# Redesigning a minibinder for a ketosteroid isomerase-like protein

The target is a ketosteroid isomerase-like protein from Dyadobacter.

Target sequence: MSAANSILSIQSDPAAYIGIHQLILRYTDVINLRDWEALPEIFANGAVWRALSPVNLQFTGLEVIRKSIPESVAKTEYLIQFATGTIIELESDSRAMVRSHLAEFGRFKETGQALQAIGIFRDIVVKQNDLWKFQERIFELRFPTSLSE

Starting binder: SKEESLKKLEKKVEKYVKLLSKDDNDGSNQFEIFYTVYYLRRWARKNGISKSELRRVLEDVKDGQDDDHSREIVDKMISILDDFDDAFDDDD

Folding the sequences together gives this model.
Amino acid sequence: MSAANSILSIQSDPAAYIGIHQLILRYTDVINLRDWEALPEIFANGAVWRALSPVNLQFTGLEVIRKSIPESVAKTEYLIQFATGTIIELESDSRAMVRSHLAEFGRFKETGQALQAIGIFRDIVVKQNDLWKFQERIFELRFPTSLSE
Amino acid sequence: SKEESLKKLEKKVEKYVKLLSKDDNDGSNQFEIFYTVYYLRRWARKNGISKSELRRVLEDVKDGQDDDHSREIVDKMISILDDFDDAFDDDD
Repeated sequence: MSAANSILSIQSDPAAYIGIHQLILRYTDVINLRDWEALPEIFANGAVWRALSPVNLQFTGLEVIRKSIPESVAKTEYLIQFATGTIIELESDSRAMVRSHLAEFGRFKETGQALQAIGIFRDIVVKQNDLWKFQERIFELRFPTSLSE
Repeated sequence: SKEESLKKLEKKVEKYVKLLSKDDNDGSNQFEIFYTVYYLRRWARKNGISKSELRRVLEDVKDGQDDDHSREIVDKMISILDDFDDAFDDDD
């Protein structure tokens, strides 16, 4: 099956599209509400969360994710994330690649520094027990990366 | 003067290293470290301090740290600084 057929199969499987899109939105909802009990519902047991250079951060496995994402968000006085631009490429009825765009704004408690980011998430999602979950969620920062301003 | 700015930068770096060192270096503060470097570089640029000069200040502050945890924080800051897409290539 070609990559073009995978893209077109989104239109033939609207339930998968809806479920995956809800997963993308659910992630930002979990972060924004600090609803940490939901993390096992959205991340697979062996999942990887990663931020590429220049952030250079990786959390491997659900147990690490369940500890480290809440601790990371807890460093902020406030944080809000906005997700949009979701593109889904089904590979099978139980696996997809997803790209989405993120903007987020916050402030760190200790340093008082503003957190303002624009980036792209590139994800691998899998369906397990009728639930779509992140197998891999990789953040690529697009702003800030320039100091010309 | 540039000498005054470099002294101010060193004190800022020392302050932020102390603040960032309060937490375990388990990755949960990595974004805060990243933004600290970003804002330090931005302040340095506004004050005529090059990327390589900021790097030297970071190395000097690292040399003044008595514990491995604080030295690791500075090493992360240096790594982030080295990876920055810097439109000012002051040291070319």

Every structure and binding outcome here comes from computation rather than experiment.

1. Asn29Ala, Tyr38Val, Asp83Ala and Phe88Tyr together give what is probably a better binder, which becomes the working design. Ala29 settles against the target's Lys75, and Val38 keeps the contact with its Pro144. Ala83 gives up hydrogen bonds to the target's Ser53 and Asn56 but stays on Pro54, a plausible home for a small nonpolar group. The binder's Arg42 and Arg45 gain hydrogen bonds to the target's tail, while Tyr88 makes no steady contact. No single change can claim the credit.

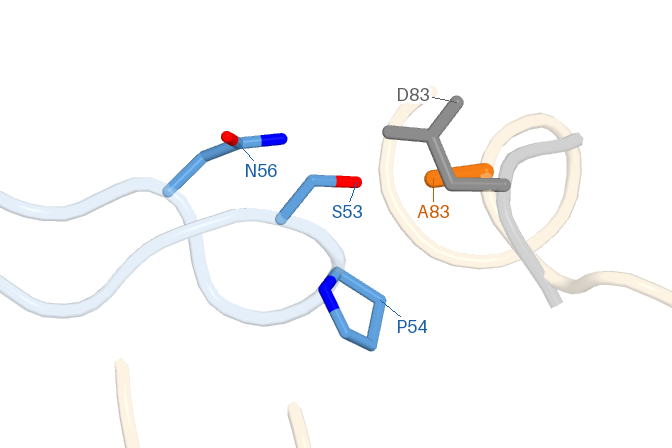
Asp83Ala beside Ser53, Pro54 and Asn56, with the old side chain gray, the new one orange and target residues blue. Each close-up shows one of several predicted models, with close polar atoms joined by dashes; a bond that most other predictions lack is treated as absent in the text.

2. Asp23Ser and Tyr35Phe, applied to this binder, are predicted to tighten binding, and both carry forward. Ser23 replaces a salt bridge to the target's Lys75 with a hydrogen bond. Phe35, in helix 2, loses the hydrogen bond to the target's Gln116 backbone but still lies against Phe108, Leu115, Gln116 and Pro144. This largely hydrophobic patch may need the ring more than the hydroxyl.

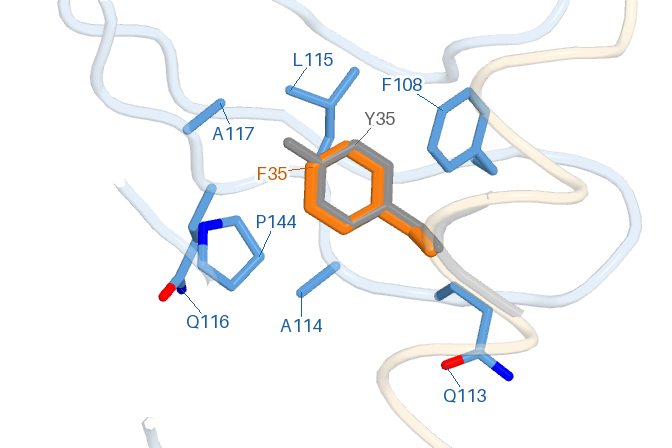
Tyr35Phe with target residues Phe108, Leu115, Gln116 and Pro144.

3. Next come Lys11Arg, Gly27Asp, Arg45Lys and Phe84Leu. Predicted affinity holds about level, so the working design stays. Position 11 is off the interface, Asp27 touches the target's Leu57, and Leu84 keeps Pro54 but leaves Ser146. Lys45 drops the hydrogen bond to Ser146, and the binder's Asp26 loses its salt bridge to the target's Lys67, suggesting neither link is essential.

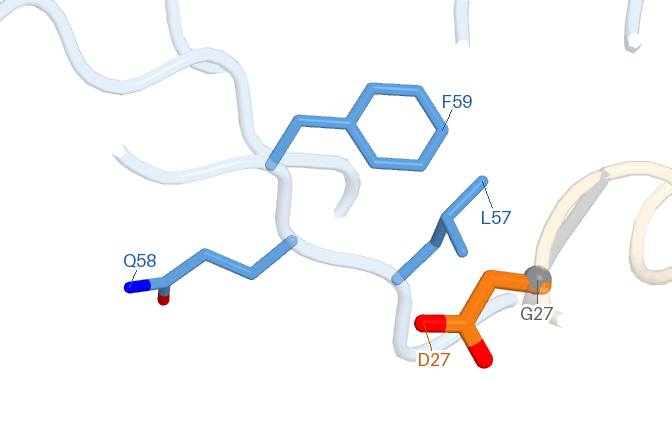
Gly27Asp with target residues Leu57, Gln58 and Phe59.

4. Relative to the working design, Leu19Lys, Asp26Tyr, Phe35Met and Arg42Tyr are predicted to strongly disfavor the complex and are dropped. Lys19 loses the target's Glu110, and Tyr26 finds no lasting partner. Met35 no longer reaches the target's Gln116, and Tyr42 forfeits arginine's hydrogen bonds to Ser148. A flexible methionine may fill the hydrophobic patch less well than a flat ring.

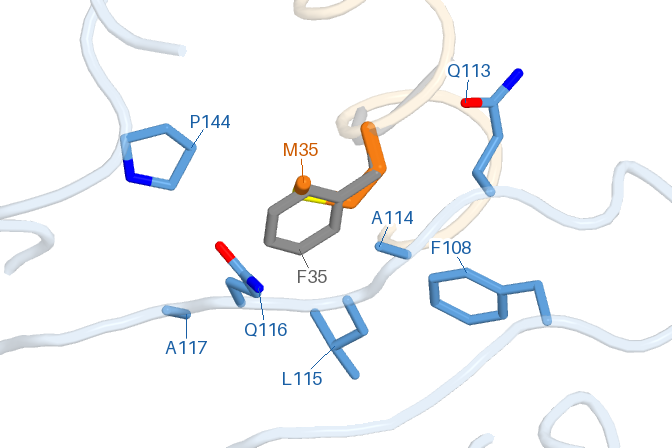
Phe35Met with target residues Phe108, Leu115, Gln116 and Pro144.

5. Lys22Gln, Gln30Ile, Phe34Met and Tyr39Gln make what is probably a much worse binder and are not kept. Gln22 cannot form a salt bridge with the target's Glu110, nor can the Ile30 side chain hydrogen-bond to its Val55 backbone. Gln39 still meets the target's Gln113. Where Phe34 spanned Pro54, Val55, Leu141 and Pro144, methionine touches only Leu141, a likely costly loss of hydrophobic contact.

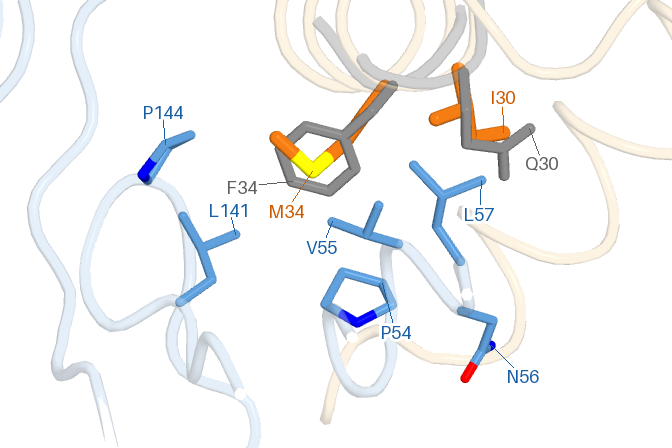
Phe34Met and Gln30Ile with target residues Pro54, Val55, Leu57, Leu141 and Pro144.

6. Applying Ser23Trp, Ser28Thr, Phe35Val and Thr36Asn yields a far looser binder in the prediction, so the working design stands. Trp23 leans on the target's Lys75 and Glu110, while Thr28 and Asn36 add hydrogen bonds to its Lys75 and Thr111. But the short Val35 retains only Phe108 from its patch. The added contacts apparently cannot make up for the missing ring.

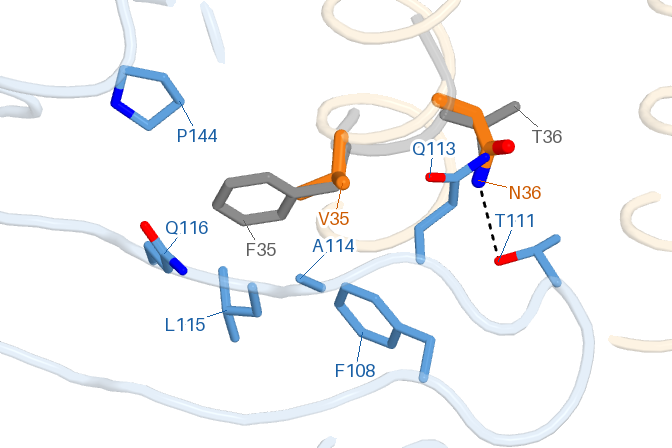
Phe35Val and Thr36Asn with target residues Phe108, Thr111, Leu115 and Pro144.

7. The changes are Asp26Thr, Ala29Val, Phe35Ile and Tyr39Phe. Predicted affinity falls sharply, and none is kept. Thr26 lets go of the target's Lys67, while Val29 and Phe39 keep their partners. Ile35 trades the target's Gln116 for Gln113, and the binder's Phe31 slips off the target's Phe108. Hydrophobicity alone may not suffice at position 35, with shape mattering too.

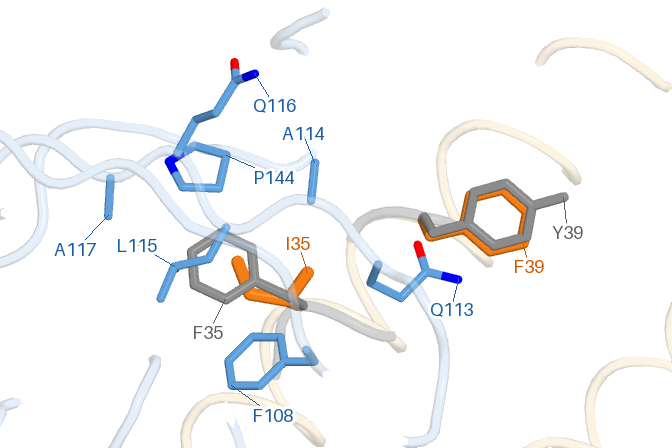
Phe35Ile and Tyr39Phe with target residues Phe108, Gln113, Leu115 and Gln116.

8. Compared with the working design, Phe34Tyr, Ala83Val, Phe84Tyr and Asp85Leu appear to disfavor binding heavily in the model and are discarded. Tyr34 keeps the ring's partners and adds a hydrogen bond to the target's Pro144 backbone. Val83 stays on the target's Pro54, Tyr84 shifts from Pro54 toward Thr145, and Leu85 meets Ser146. These contacts do not explain so large a drop.

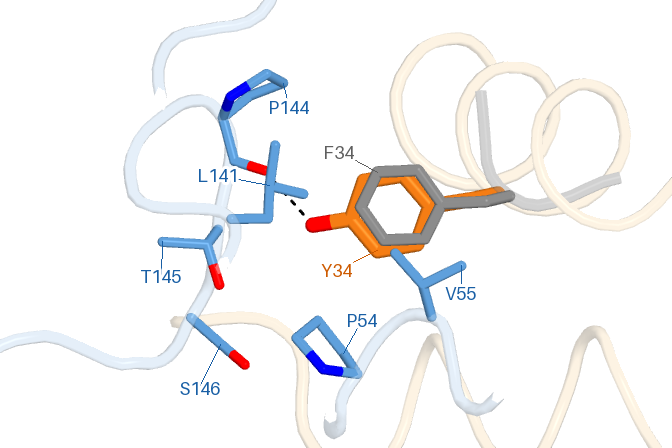
Phe34Tyr with target residues Pro54, Val55, Leu141 and Pro144.

9. Tyr16Ser, Lys22Arg, Arg45Glu and Ala83Gly probably make a worse binder and are set aside. Arg22 preserves the salt bridge to the target's Glu110, but Ser16 loses Thr111 and Gln113, and Gly83 only grazes Pro54. Glu45 gives up the hydrogen bond to the target's Ser146, and the binder's Arg42 detaches from Ser148. A negative charge near the target's Glu149 may be unwelcome.

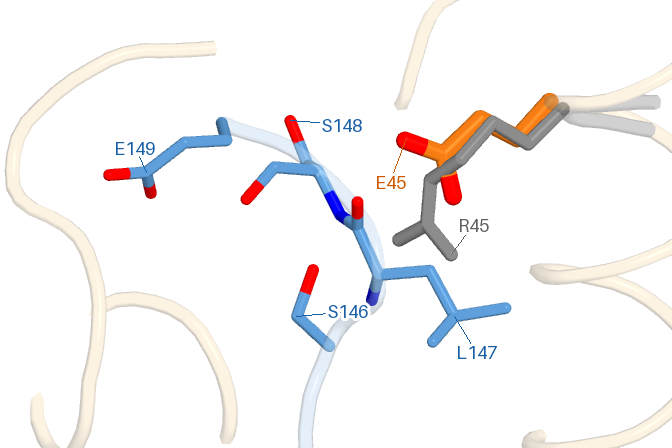
Arg45Glu with target residues Ser146 through Glu149.

10. With Glu32Met, Arg42Gln, Ala83Leu and Phe84Leu applied, the predicted binding is looser, and the working design remains. Met32 lies against the target's Lys75, Phe108 and Thr111 but lacks glutamate's hydrogen bonds to Thr111. Gln42 loses those to the target's Ser148. Leu83 stays on Pro54, which Leu84 only brushes. The missing polar links are a plausible cause.

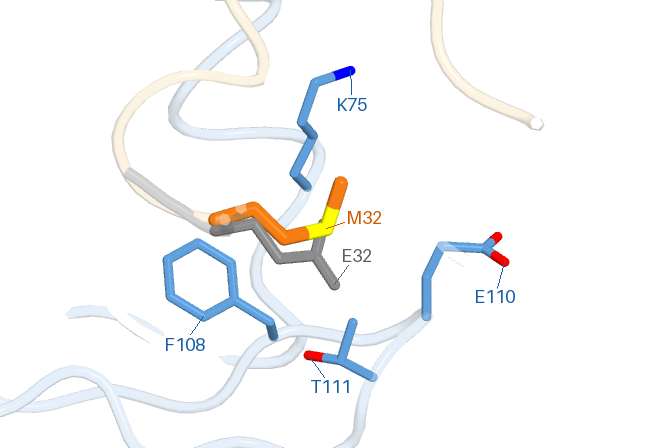
Glu32Met with target residues Lys75, Phe108 and Thr111.

11. This trial pairs Leu20Ile with Gly27Asp. Predicted affinity is roughly maintained, and neither is adopted. Ile20 rests on the target's Thr111 as leucine did, and Asp27, like glycine, only skims Leu57, Phe59 and Ser72. The binder's Asp26 again loses its salt bridge, perhaps cheaply because it also escapes the like charge of the target's Glu71.

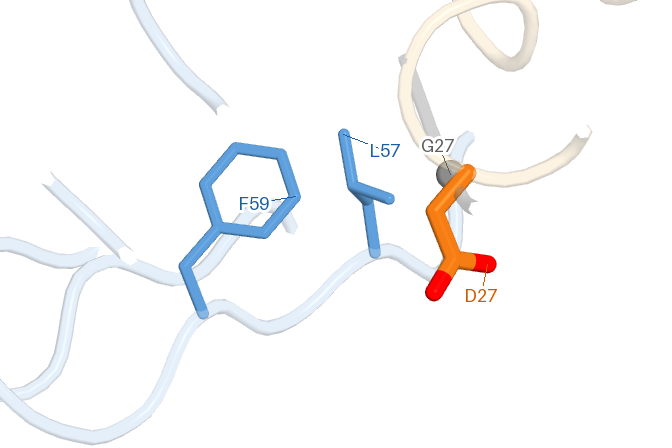
Gly27Asp with target residues Leu57 and Phe59.

12. Against the working design, Ser23Trp and Glu32Arg are predicted to strongly disfavor the complex, and both are dropped. No reliable bound structure emerges, so there are no new contacts to read. Trp23 allowed one in trial 6, which casts suspicion on Arg32: it replaces the glutamate bonded to the target's Thr111 and may bring positive charge near Lys75.

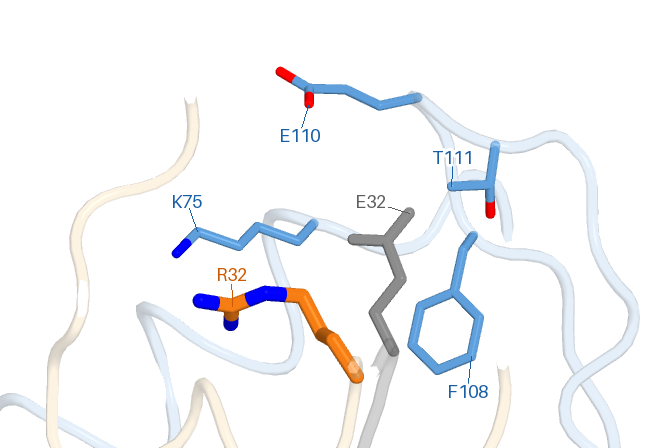
Glu32Arg with target residues Lys75, Phe108, Glu110 and Thr111.

13. Leu19Ser, Asp26Ser, Phe34Ile and Tyr88Arg give what is likely a much poorer binder and go no further. Ser19 largely withdraws from the target's Glu110 and Thr111, and Ser26 loses Lys67. Arg88 swaps contact with the target's Leu147 for a salt bridge to Glu149. Ile34 holds only Val55, again suggesting that spanning this patch takes a ring.

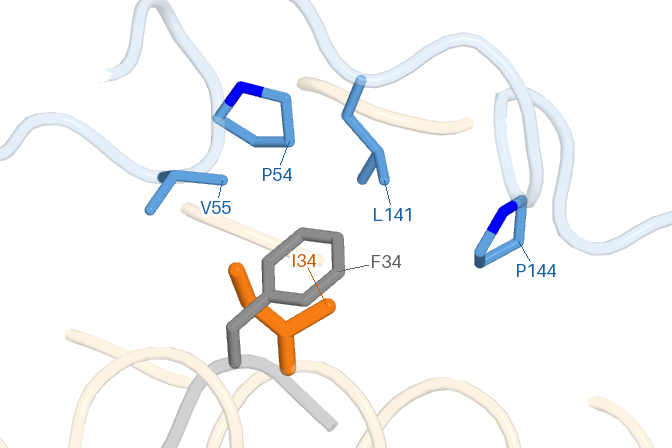
Phe34Ile with target residues Pro54, Val55, Leu141 and Pro144.

14. Asp26Glu, Gln30Arg, Glu32Gln and Phe35Ile, applied together, are expected to loosen binding greatly and are not carried forward. Arg30 and Gln32 preserve hydrogen bonds to the target's Val55 and Thr111, but Glu26 finds no steady partner. Ile35 loses the target's Gln116, and the binder's Phe34 comes off Pro144. Removing the ring at position 35 may unsettle neighboring packing.

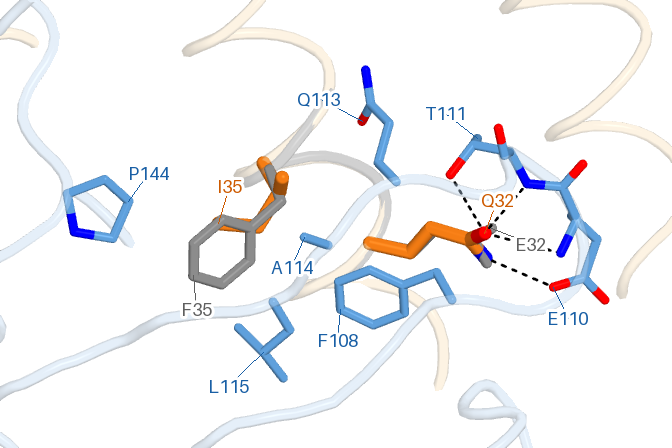
Phe35Ile and Glu32Gln with target residues Phe108, Thr111, Leu115 and Pro144.

15. Here the changes are Leu19Val, Gly27Lys, Ile80Val and Asp85Leu. Predicted affinity worsens, leaving the working design in place. Val19 keeps leucine's partners, Lys27 reaches the target's Leu57 and Phe59, and positions 80 and 85 stay marginal. The binder's Lys22 and Asp26 lose their salt bridges, though the contacts single out no cause.

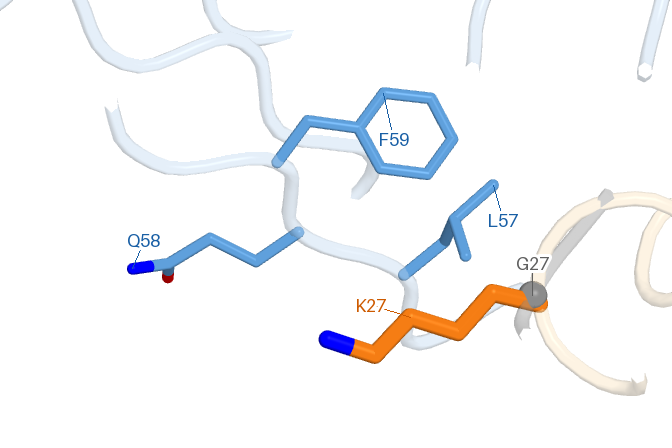
Gly27Lys with target residues Leu57, Gln58 and Phe59.

The best design overall comes from trial 2 and carries Asn29Ala, Tyr38Val, Asp83Ala, Phe88Tyr, Asp23Ser and Tyr35Phe. It has a confidently modelled interface and is predicted to bind better than the start.

Final binder: SKEESLKKLEKKVEKYVKLLSKSDNDGSAQFEIFFTVVYLRRWARKNGISKSELRRVLEDVKDGQDDDHSREIVDKMISILDAFDDAYDDDD

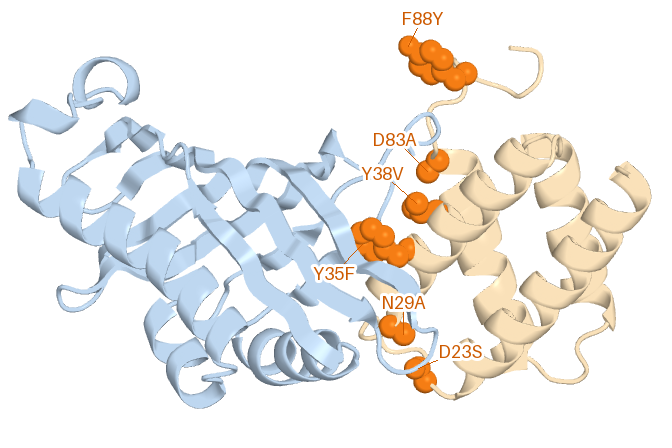
The final complex, with the target pale blue, the binder pale orange and side chains that differ from the start as orange spheres.

The predictions favor an aromatic core on the binder's helix 2. Phe31, never varied, covers the target's Trp49, Val55, Leu57 and Phe108. Phe34 spans the target's Pro54, Val55, Leu141 and Pro144, while Phe35 covers its Phe108, Leu115 and Gln116. Every trial replacing Phe34 or Phe35 fares far worse, though always alongside other changes.

Around that core, the models favor polar side chains with well-placed partners: the binder's Glu32 for the target's Thr111, Gln30 for its Val55 backbone, Arg42 for Ser148 and Lys22 for Glu110. Small residues suit binder positions 23, 29 and 83, while positions 11, 20 and 27 tolerate some variation. The predictions argue against swapping the core rings for aliphatic side chains, putting arginine at position 32, or counting on extra hydrogen bonds to offset lost packing.